Mutating a nanobody against a bacterial DUF3764 protein

How does a binder grip a surface made largely of flexible methionines and rigid prolines while also satisfying its glutamates and exposed backbone? The nonpolar groups need close-fitting cover, whereas the polar groups need hydrogen-bond partners to replace any water they lose. This was the problem posed to a 117-residue nanobody (VHH) by a site on a bacterial DUF3764 domain-containing protein. All structures and outcomes described here were computed from predicted interfaces, not measured.

Target sequence: MPTLIIKGKITKGYDHWLAAFDGSEDLRNTKYGIKTIYRGQDLNEPDTIHVVMHTPTMEAVQTHMENDAELISEAGGDPSPEANSMSMASD

Starting nanobody: QWQLVESGGGLVQAGGSLRLSCTASGFPIDEYDTGWYRQTAGNEREWVAFILLFGEIVYADSVKGRFTISRDNAKNTVYLQMNSLKPEDTAVYYCAAKSASSTRLSWGQGTPVTVSS

Modelled complex:
Amino acid sequence: MPTLIIKGKITKGYDHWLAAFDGSEDLRNTKYGIKTIYRGQDLNEPDTIHVVMHTPTMEAVQTHMENDAELISEAGGDPSPEANSMSMASD
Amino acid sequence: QWQLVESGGGLVQAGGSLRLSCTASGFPIDEYDTGWYRQTAGNEREWVAFILLFGEIVYADSVKGRFTISRDNAKNTVYLQMNSLKPEDTAVYYCAAKSASSTRLSWGQGTPVTVSS
């Protein structure tokens, strides 16, 4: 199962982002099979978050981002290409 | 050497349409986040539309529903179809690319677009 590694910027603070991100865990797992392995705030950059997830496919991630874009935006994720990076890795 | 070359800019009336092209050389565009920024006079460049690694498409709120990004991997080219153009869309449009795992962008030379009222 591929591992998705994300670094991103947030605009509404970590406590807000964390509540929304953790609150969507059941949706991500039930609808797409995406499981959170790690999430946290960067120790040096308070508006930077790090996330590690297992996903069955990259299509599952793409479908989640398309269908739930408003939910992701309301969590405070910065959608700009410069604010985010994403890597795929093996188990 | 990586290069991004834009074309298709010009003068167009408000309500009109224009299609921008960006051809990449030195790298395959389907392995990178590729898209468009624009810069209005006196302002910083702002992102417009991107195709991310694995094909996800994102738009800035100001262009949603009016602009469409697409790509042709065989031609190593990304397109921006701009419909329902407004004078505030007047800008220099830049093709941009980055590795998905990086935040550093490579830029084209820019193609000016002027939308007259």
């Amino acid at each position: 199962m591929p591992t998705l590694i994300i670094k991103g910027k947030i605009t509404k603070g970590y406590d807000h982002w964390l509540a929304a991100f953790d609150g969507s865990e059941d949706l991500r797992n039930t609808k797409y099979g995406i499981k959170t392995i790690y999430r946290g705030q960067d120790l040096n950059e308070p508006d930077t978050i790090h996330v590690v997830m297992h996903t069955p496919t990259m299509e599952a991630v793409q479908t989640h981002m398309e269908n739930d874009a408003e939910l992701i935006s309301e969590a405070g994720g910065d959608p700009s290409p410069e604010a985010n990076s994403m890597s795929m890795a093996s188990d | 050497q990586w290069q991004l070359v834009e074309s298709g800019g010009g003068l167009v009336q408000a309500g009109g349409s224009l299609r921008l092209s960006c051809t990449a050389s030195g790298f395959p565009i389907d392995e990178y986040d590729t898209g468009w920024y624009r810069q209005t006079a006196g302002n910083e460049r702002e992102w417009v539309a991107f195709i991310l690694l694995f094909g996800e498409i994102v738009y800035a709120d100001s262009v949603k529903g009016r602009f469409t990004i697409s790509r042709d991997n065989a031609k190593n080219t990304v397109y921006l179809q701009m419909n329902s153009l407004k004078p505030e869309d007047t800008a220099v449009y830049y093709c941009a690319a980055k590795s998905a795992s990086s935040t550093r962008l490579s830029w084209g030379q820019g193609t000016p677009v002027t939308v007259s009222s």

Numbering is sequential along each chain and follows no antibody scheme. At the start, the binder's framework residues Tyr37 and Trp47 together covered the target's Pro79 to Glu82, with Tyr37 hydrogen bonding to Glu82. In the binder's second variable loop, CDR2, Phe50 met target Pro81, Phe54 met target Met58 and Met88, and Glu56 lay against target Met65. In CDR3, Lys98 touched target Pro81, Thr103 and Leu105 touched target Glu82, and Ala100 formed a backbone-to-backbone hydrogen bond with target Met86. Each trial mutated the running best, the most favorable binder up to that point.

Trial 1. After p.Leu53Val, the binder showed a predicted gain in affinity over the starting design. Leu53, in CDR2, had no consistent contact with the target, whereas Val53 formed a backbone hydrogen bond to target Gln62. Binder Ser101 also gained a backbone-to-backbone bond with target Met86. Since valine's side chain cannot hydrogen bond, its shorter, branched shape probably helped by altering how the loop sat. The mutation was carried forward.

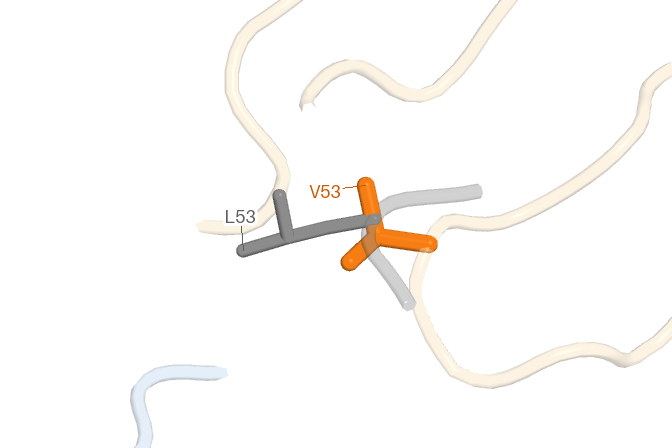
The p.Leu53Val site, with the old side chain gray and the new one orange; target residues, blue in the close-ups, are too distant to appear here. These views use one predicted model apiece and draw its polar contacts as dashes; the text counts only contacts that most of the models share.

Trial 2. In the predictions, p.Thr103Ala appeared to compromise binding severely. Thr103 in CDR3 had rested against target Glu82, and with alanine there the binder could not be placed reliably on the target. Losing threonine's hydroxyl and methyl groups may have removed support beside the glutamate, although there was no dependable structure to confirm this. Thr103 stayed.

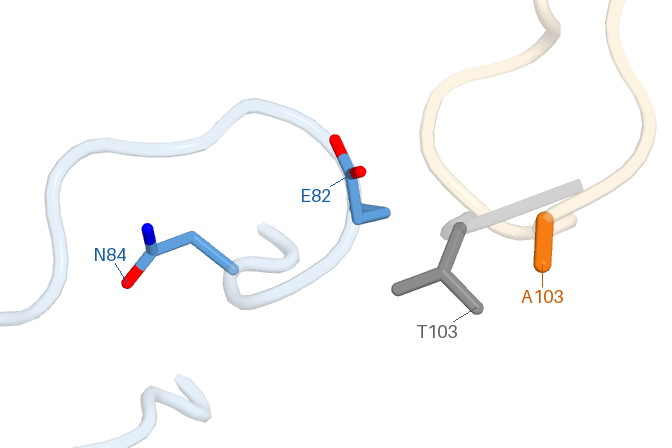
The p.Thr103Ala site, with target Glu82 and Asn84.

Trial 3. With p.Glu56His + p.Ala100Ser in place, modelled binding was stronger than for the running best. In CDR2, His56 kept the contact with target Met65 and added target Glu66, plausibly because removing a negative charge eased the approach to an acidic neighbor. In CDR3, Ser100 retained the backbone pairing with target Met86 and added a side-chain hydrogen bond to that residue's backbone. Binder Val53 lost its bond to target Gln62, and binder Leu105 loosened from target Glu82. This trial alone could not divide the credit, and both mutations were kept.

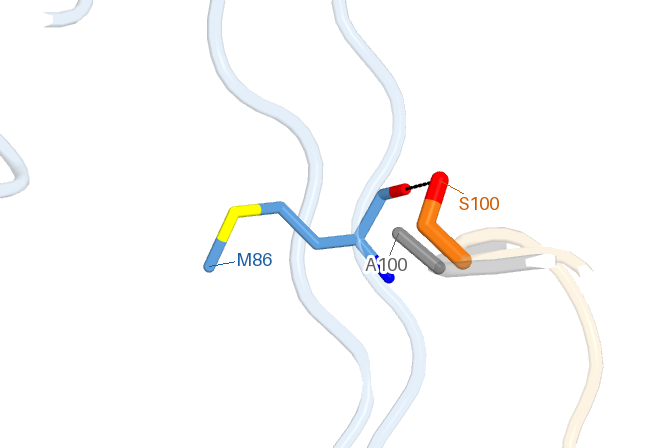
The p.Ala100Ser site, with target Met86.

Trial 4. Introducing p.Ser100Ala brought essentially no shift in predicted binding. The reversion removed the hydroxyl's hydrogen bond to target Met86 but left the backbone pairing intact. That pointed to His56 as the main source of the preceding gain. An added hydrogen bond can be worth little when its partners must give up water to form it. The running best retained Ser100.

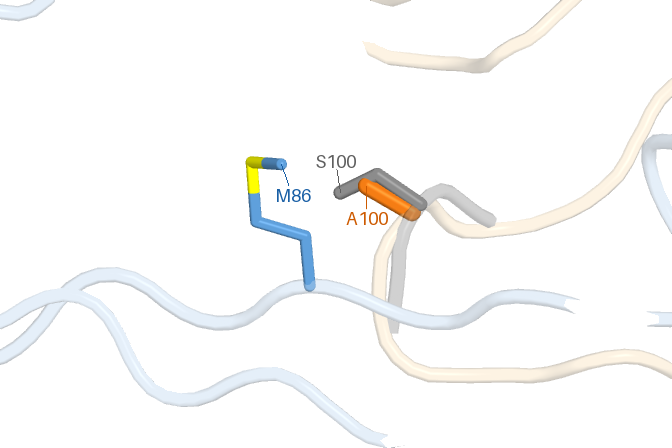
The p.Ser100Ala site, with target Met86.

Trial 5. The predicted affinity conferred by p.Val58Phe + p.Ser101Thr trailed far behind that of the running best. Binder Val58, in CDR2, had only grazed target Pro79, and Ser101, in CDR3, had lightly brushed target Ser85, Met86 and Ser87. The mutant gave no trustworthy binding arrangement. Both replacements added bulk, so crowding was possible at either position. Neither was kept.

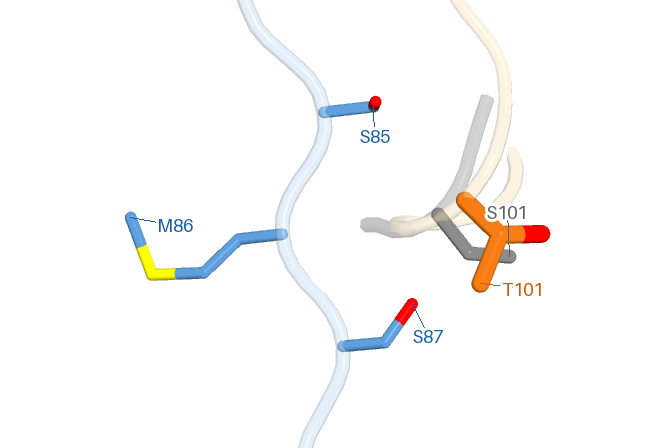
The p.Ser101Thr site, with target Ser85, Met86 and Ser87.

Trial 6. After p.Val58Gly, the binder showed a loss in computed affinity relative to the running best. The faint contact with target Pro79 disappeared along with the side chain. Valine may have contributed nonpolar cover or restrained the local backbone, and glycine offers neither. Val58 was retained.

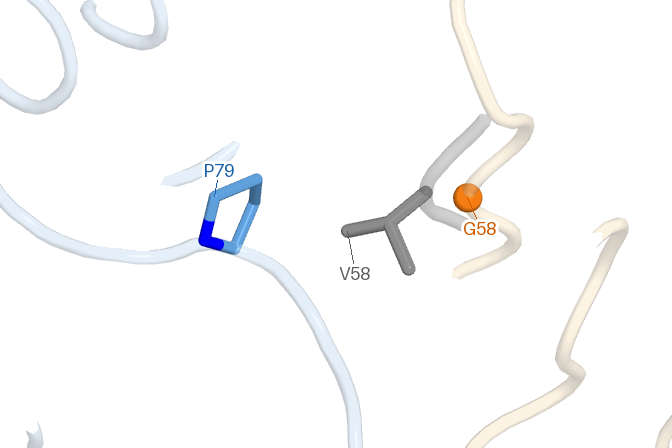
The p.Val58Gly site, with target Pro79.

Trial 7. As modelled, p.Phe54Asn + p.His56Trp appeared to weaken binding greatly. In CDR2, Phe54 had lain against target Met58 and Met86, whereas Asn54 scarcely reached Met58. Trp56 spread over target Met58, Val61, Gln62, Met65 and Met86 but gave up histidine's contact with Glu66. Binder Tyr37 also left target Pro81, and binder Ser100 lost its side-chain bond to target Met86. The broad reach of tryptophan may have failed to offset a polar residue facing methionine, or may itself have disturbed the fit. The pair was discarded.

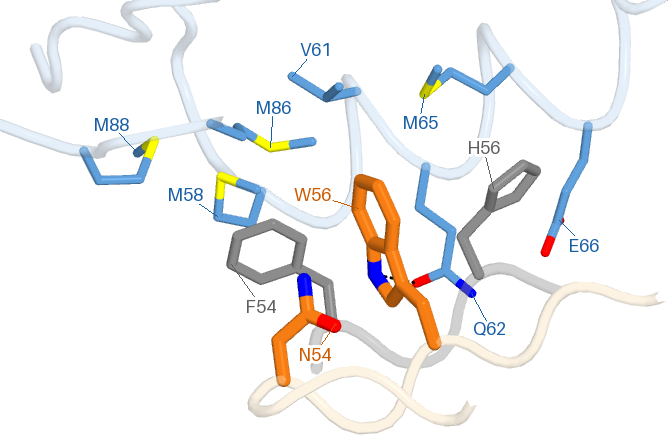
The p.Phe54Asn + p.His56Trp sites, with target Met58, Val61, Gln62, Met65, Glu66, Met86 and Met88.

Trial 8. Introducing p.Ser101Val produced a decline in predicted binding. Where serine in CDR3 had skimmed target Ser85 to Ser87, valine pressed against Ser87. The firmer contact did not translate into a benefit, perhaps because a branched, nonpolar side chain suited this stretch of strand less well than a small polar one. Ser101 stayed.

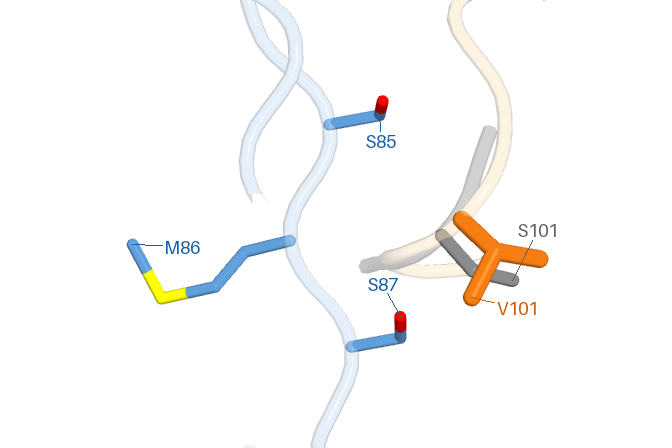
The p.Ser101Val site, with target Ser85, Met86 and Ser87.

Trial 9. The computed affinity conferred by p.Phe50Met + p.Val58Leu fell far short of that of the running best. In CDR2, Phe50 had sat against target Pro81, with Val58 just reaching target Pro79, but no reliable complex emerged for the mutant. Aromatic faces pair well with proline rings, making the loss of phenylalanine a plausible cause, though leucine's part could not be separated. Both mutations were dropped.

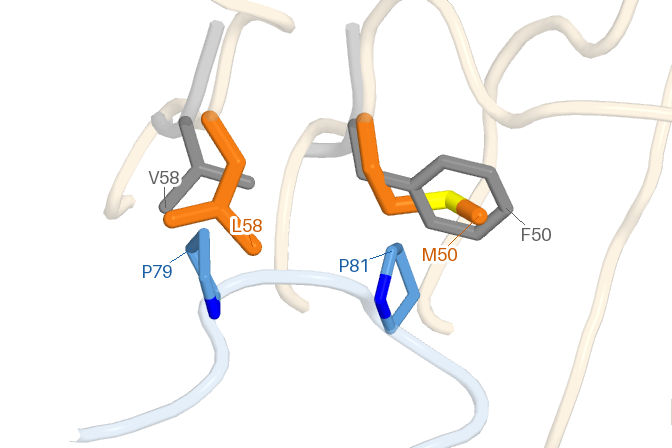
The p.Phe50Met + p.Val58Leu sites, with target Pro79 and Pro81.

Trial 10. After p.Ile29Val + p.Ser99Arg, the binder showed a predicted gain in affinity over the running best. Neither position 29 in CDR1 nor position 99 in CDR3 touched the target consistently, before or after, and binder Ser100 lost its side-chain bond to target Met86. The contacts did not explain the improvement. Both mutations were carried forward.

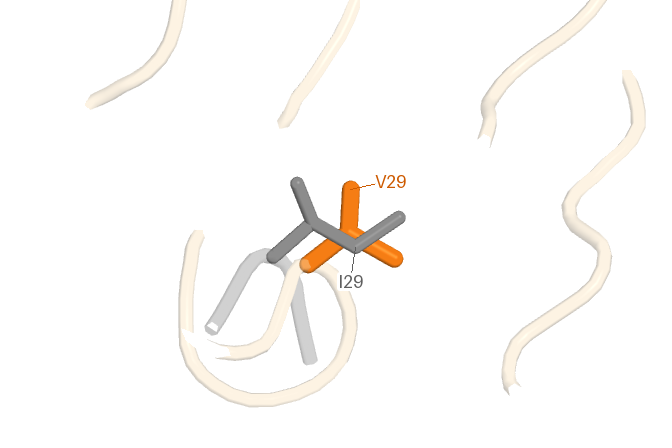
The p.Ile29Val site, with no target residue near enough to be drawn.

Trial 11. In the predictions, p.Phe54Arg + p.Ser102Thr appeared to impair binding severely. Phe54 in CDR2 had by now been nestled among target Met58, Gln62, Met65 and Met86, of which arginine retained only Met58. Position 102 in CDR3 grazed target Asn84 and Ser85 as either serine or threonine. Replacing an aromatic ring with a charge in a methionine-rich patch was the likelier cause, though it was not tested alone. Neither mutation was kept.

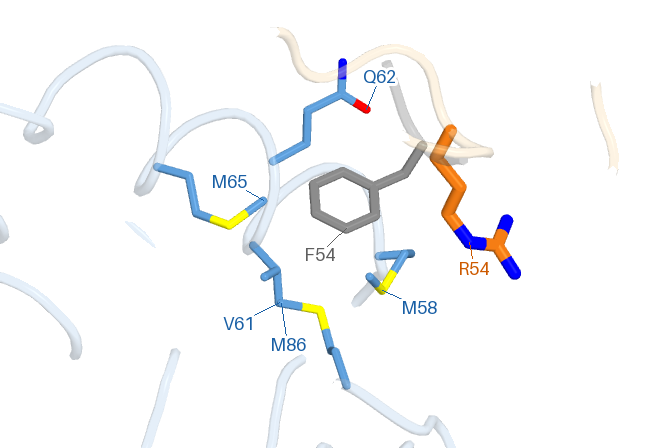
The p.Phe54Arg site, with target Met58, Val61, Gln62, Met65 and Met86.

Trial 12. With p.Val58Ile in place, predicted binding was stronger than for the running best. Valine's glancing contact with target Pro79 gave way to isoleucine resting against target Pro81. Elsewhere, binder Phe54 reached target Val61, binder Gly55 formed a backbone hydrogen bond to target Gln62, and binder Ser100 regained its side-chain bond to target Met86. One extra carbon apparently improved the nonpolar fit at the proline and helped the wider interface settle. Ile58 was carried forward.

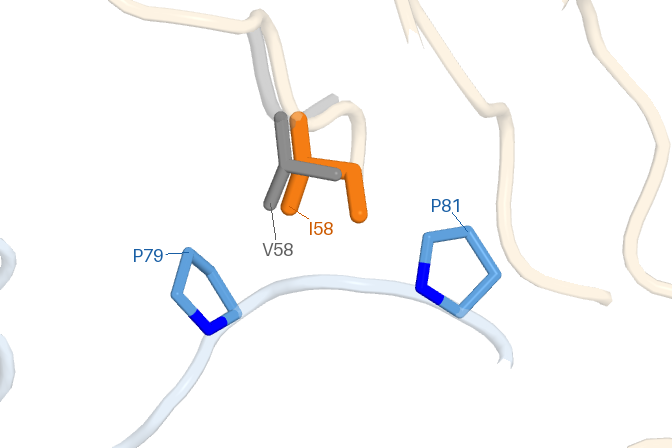
The p.Val58Ile site, with target Pro79 and Pro81.

Trial 13. Introducing p.Ser101His brought a steep decline in modelled binding. Histidine preserved serine's backbone pairing with target Met86 but lost its contact with target Ser87. The interactions just gained by binder Phe54, Gly55 and Ser100 vanished too. Together with the valine result, this suggested that larger side chains fitted poorly at this CDR3 position. Ser101 stayed.

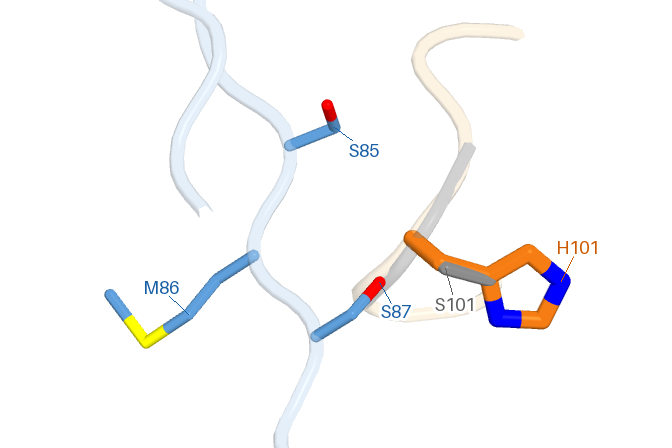
The p.Ser101His site, with target Ser85, Met86 and Ser87.

Trial 14. The predicted affinity conferred by p.His56Lys + p.Ser102Thr trailed that of the running best. Lys56 formed a salt bridge with target Glu66 but lost histidine's contact with target Met65. Binder Phe54 gained target Met88 while leaving Val61, Gln62 and Met65, and Thr102 kept serine's light touch on target Asn84 and Ser85. The charge pair may have been too small a return for poorer coverage of the target helix. Both mutations were discarded.

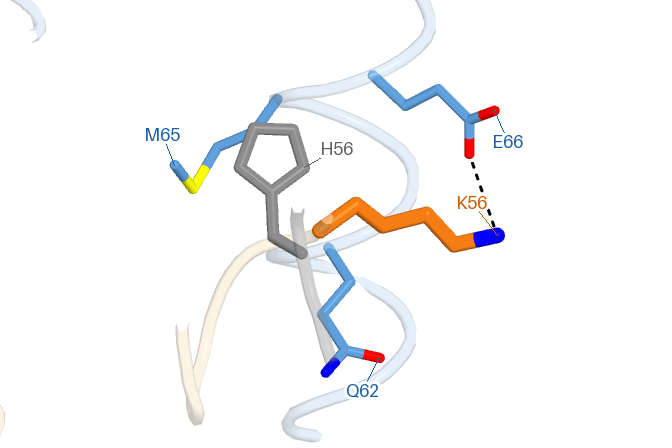
The p.His56Lys site, with target Gln62, Met65 and Glu66.

Trial 15. After p.Ser100Gly, the binder showed a large loss in computed affinity. The backbone pairing with target Met86 survived, but the side-chain bond went, as did the contacts of binder Phe54, Gly55 and Ser101 with target Val61, Gln62 and Ser87, respectively. Because alanine had been tolerated here earlier, the missing hydroxyl was an unlikely explanation on its own. More probably, glycine left CDR3 too flexible. Ser100 was retained.

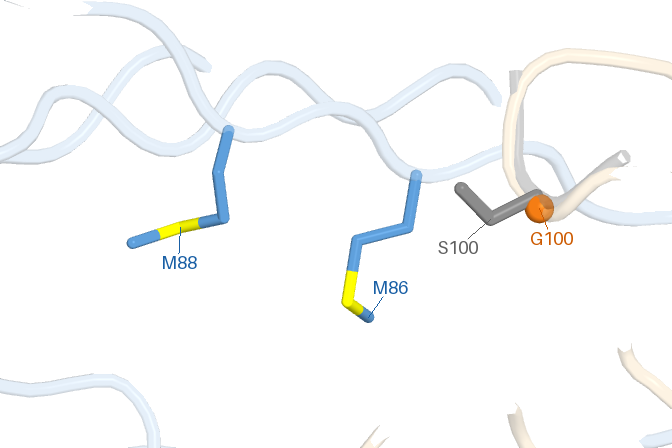
The p.Ser100Gly site, with target Met86 and Met88.

Trial 16. As modelled, p.Lys98Gln + p.Leu105Arg appeared to compromise binding heavily. In CDR3, Lys98 had lain along target Pro81 and hydrogen bonded to the backbone of target Asn84, while Leu105 had hardly reached target Glu82. The mutant could not be positioned with confidence. Glutamine lacks lysine's reach and charge, but the new arginine could also have been disruptive. The pair was dropped.

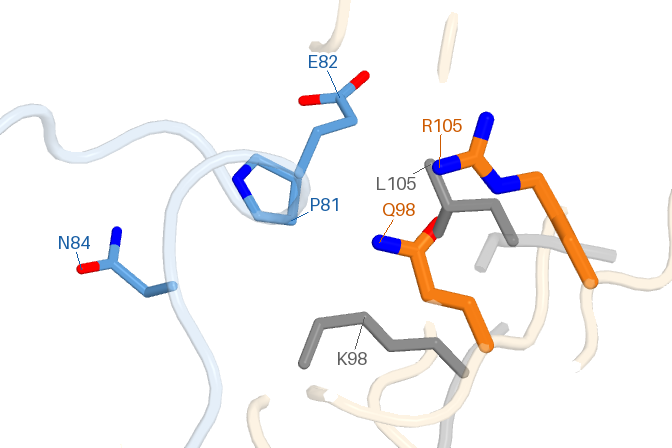
The p.Lys98Gln + p.Leu105Arg sites, with target Pro81, Glu82 and Asn84.

Trial 17. With p.Gly55Asn + p.Ser102Thr in place, predicted binding was about the same as for the running best. Asn55 in CDR2 preserved glycine's backbone bond to target Gln62, and Thr102, like serine, only brushed target Asn84 and Ser85. Unless the two effects cancelled, Thr102 was tolerated, which pointed toward Arg54 and Lys56 as the liabilities in trials 11 and 14. The running best was unchanged.

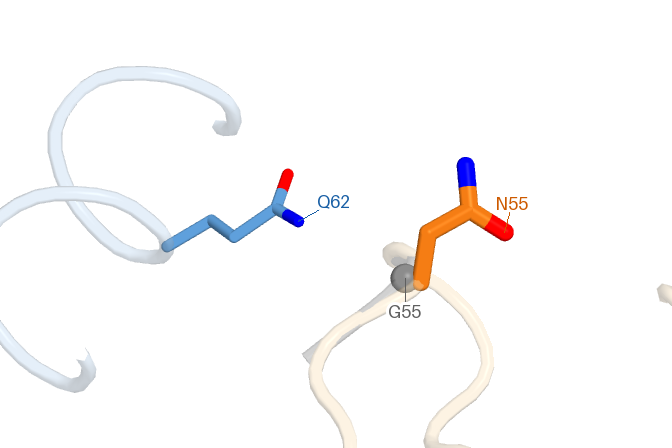
The p.Gly55Asn site, with target Gln62.

Trial 18. Introducing p.Asp30Ser + p.His56Lys led to a decline in predicted binding. Position 30 in CDR1 made no lasting target contact in either form. This time Lys56 lay against target Met65 and hydrogen bonded to its backbone, but lost histidine's contact with target Glu66. Binder Phe54 traded target Val61 and Met65 for Met88 and took over the backbone bond to target Gln62 from binder Gly55. Lysine had now twice accompanied a loss and a rearrangement of Phe54's contacts, which implicated it without isolating it. Neither mutation was kept.

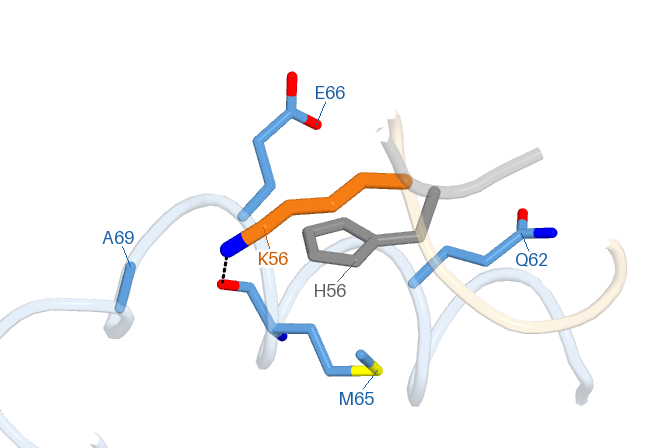
The p.His56Lys site, with target Gln62, Met65, Glu66 and Ala69.

The best design overall came from trial 12 and carried p.Ile29Val + p.Leu53Val + p.Glu56His + p.Val58Ile + p.Ser99Arg + p.Ala100Ser. It was predicted to bind far better than the starting nanobody, with moderate confidence in the modelled interface.

Final nanobody: QWQLVESGGGLVQAGGSLRLSCTASGFPVDEYDTGWYRQTAGNEREWVAFILVFGHIIYADSVKGRFTISRDNAKNTVYLQMNSLKPEDTAVYYCAAKRSSSTRLSWGQGTPVTVSS

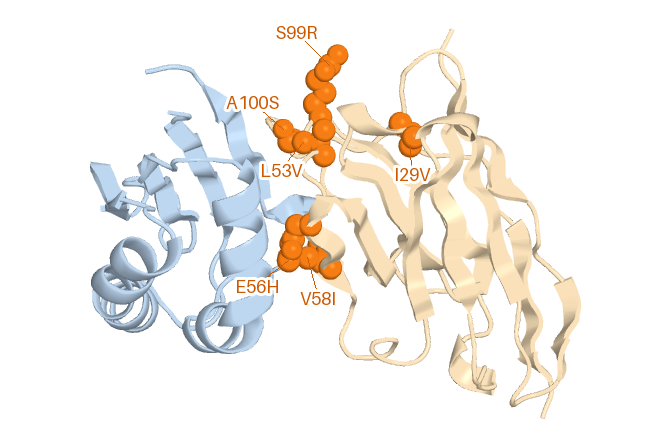
The whole final complex, with the target pale blue, the binder pale orange and the side chains that differ from the start shown as orange spheres.

Around the target's Pro79 to Glu82, the predictions favored aromatic cover from binder Tyr37, Trp47 and Phe50, completed by a medium-sized nonpolar side chain, isoleucine, at binder position 58. They also favored keeping the binder's long Lys98 and compact Thr103 beside target Pro81, Glu82 and Asn84. Along the target helix from Met58 to Glu66, the preferred binder residues were an aromatic Phe54 among the methionines and a His56 spanning Met65 and Glu66, with valine nearby at 53. At the target strand around Met86, the predictions favored backbone pairing through small binder residues: serine or alanine at 100 and serine at 101.

The clearest things to avoid in the binder were glycine at 58 or 100, alanine at 103 and larger side chains at 101. On the weaker evidence of paired mutations, the predictions also disfavored a polar or charged residue at 54, lysine at 56, and the replacement of Phe50 or Lys98. Overall, they favored side chains that let the binder engage the target's prolines, helix and strand together over those that won a local contact at the expense of the surrounding fit.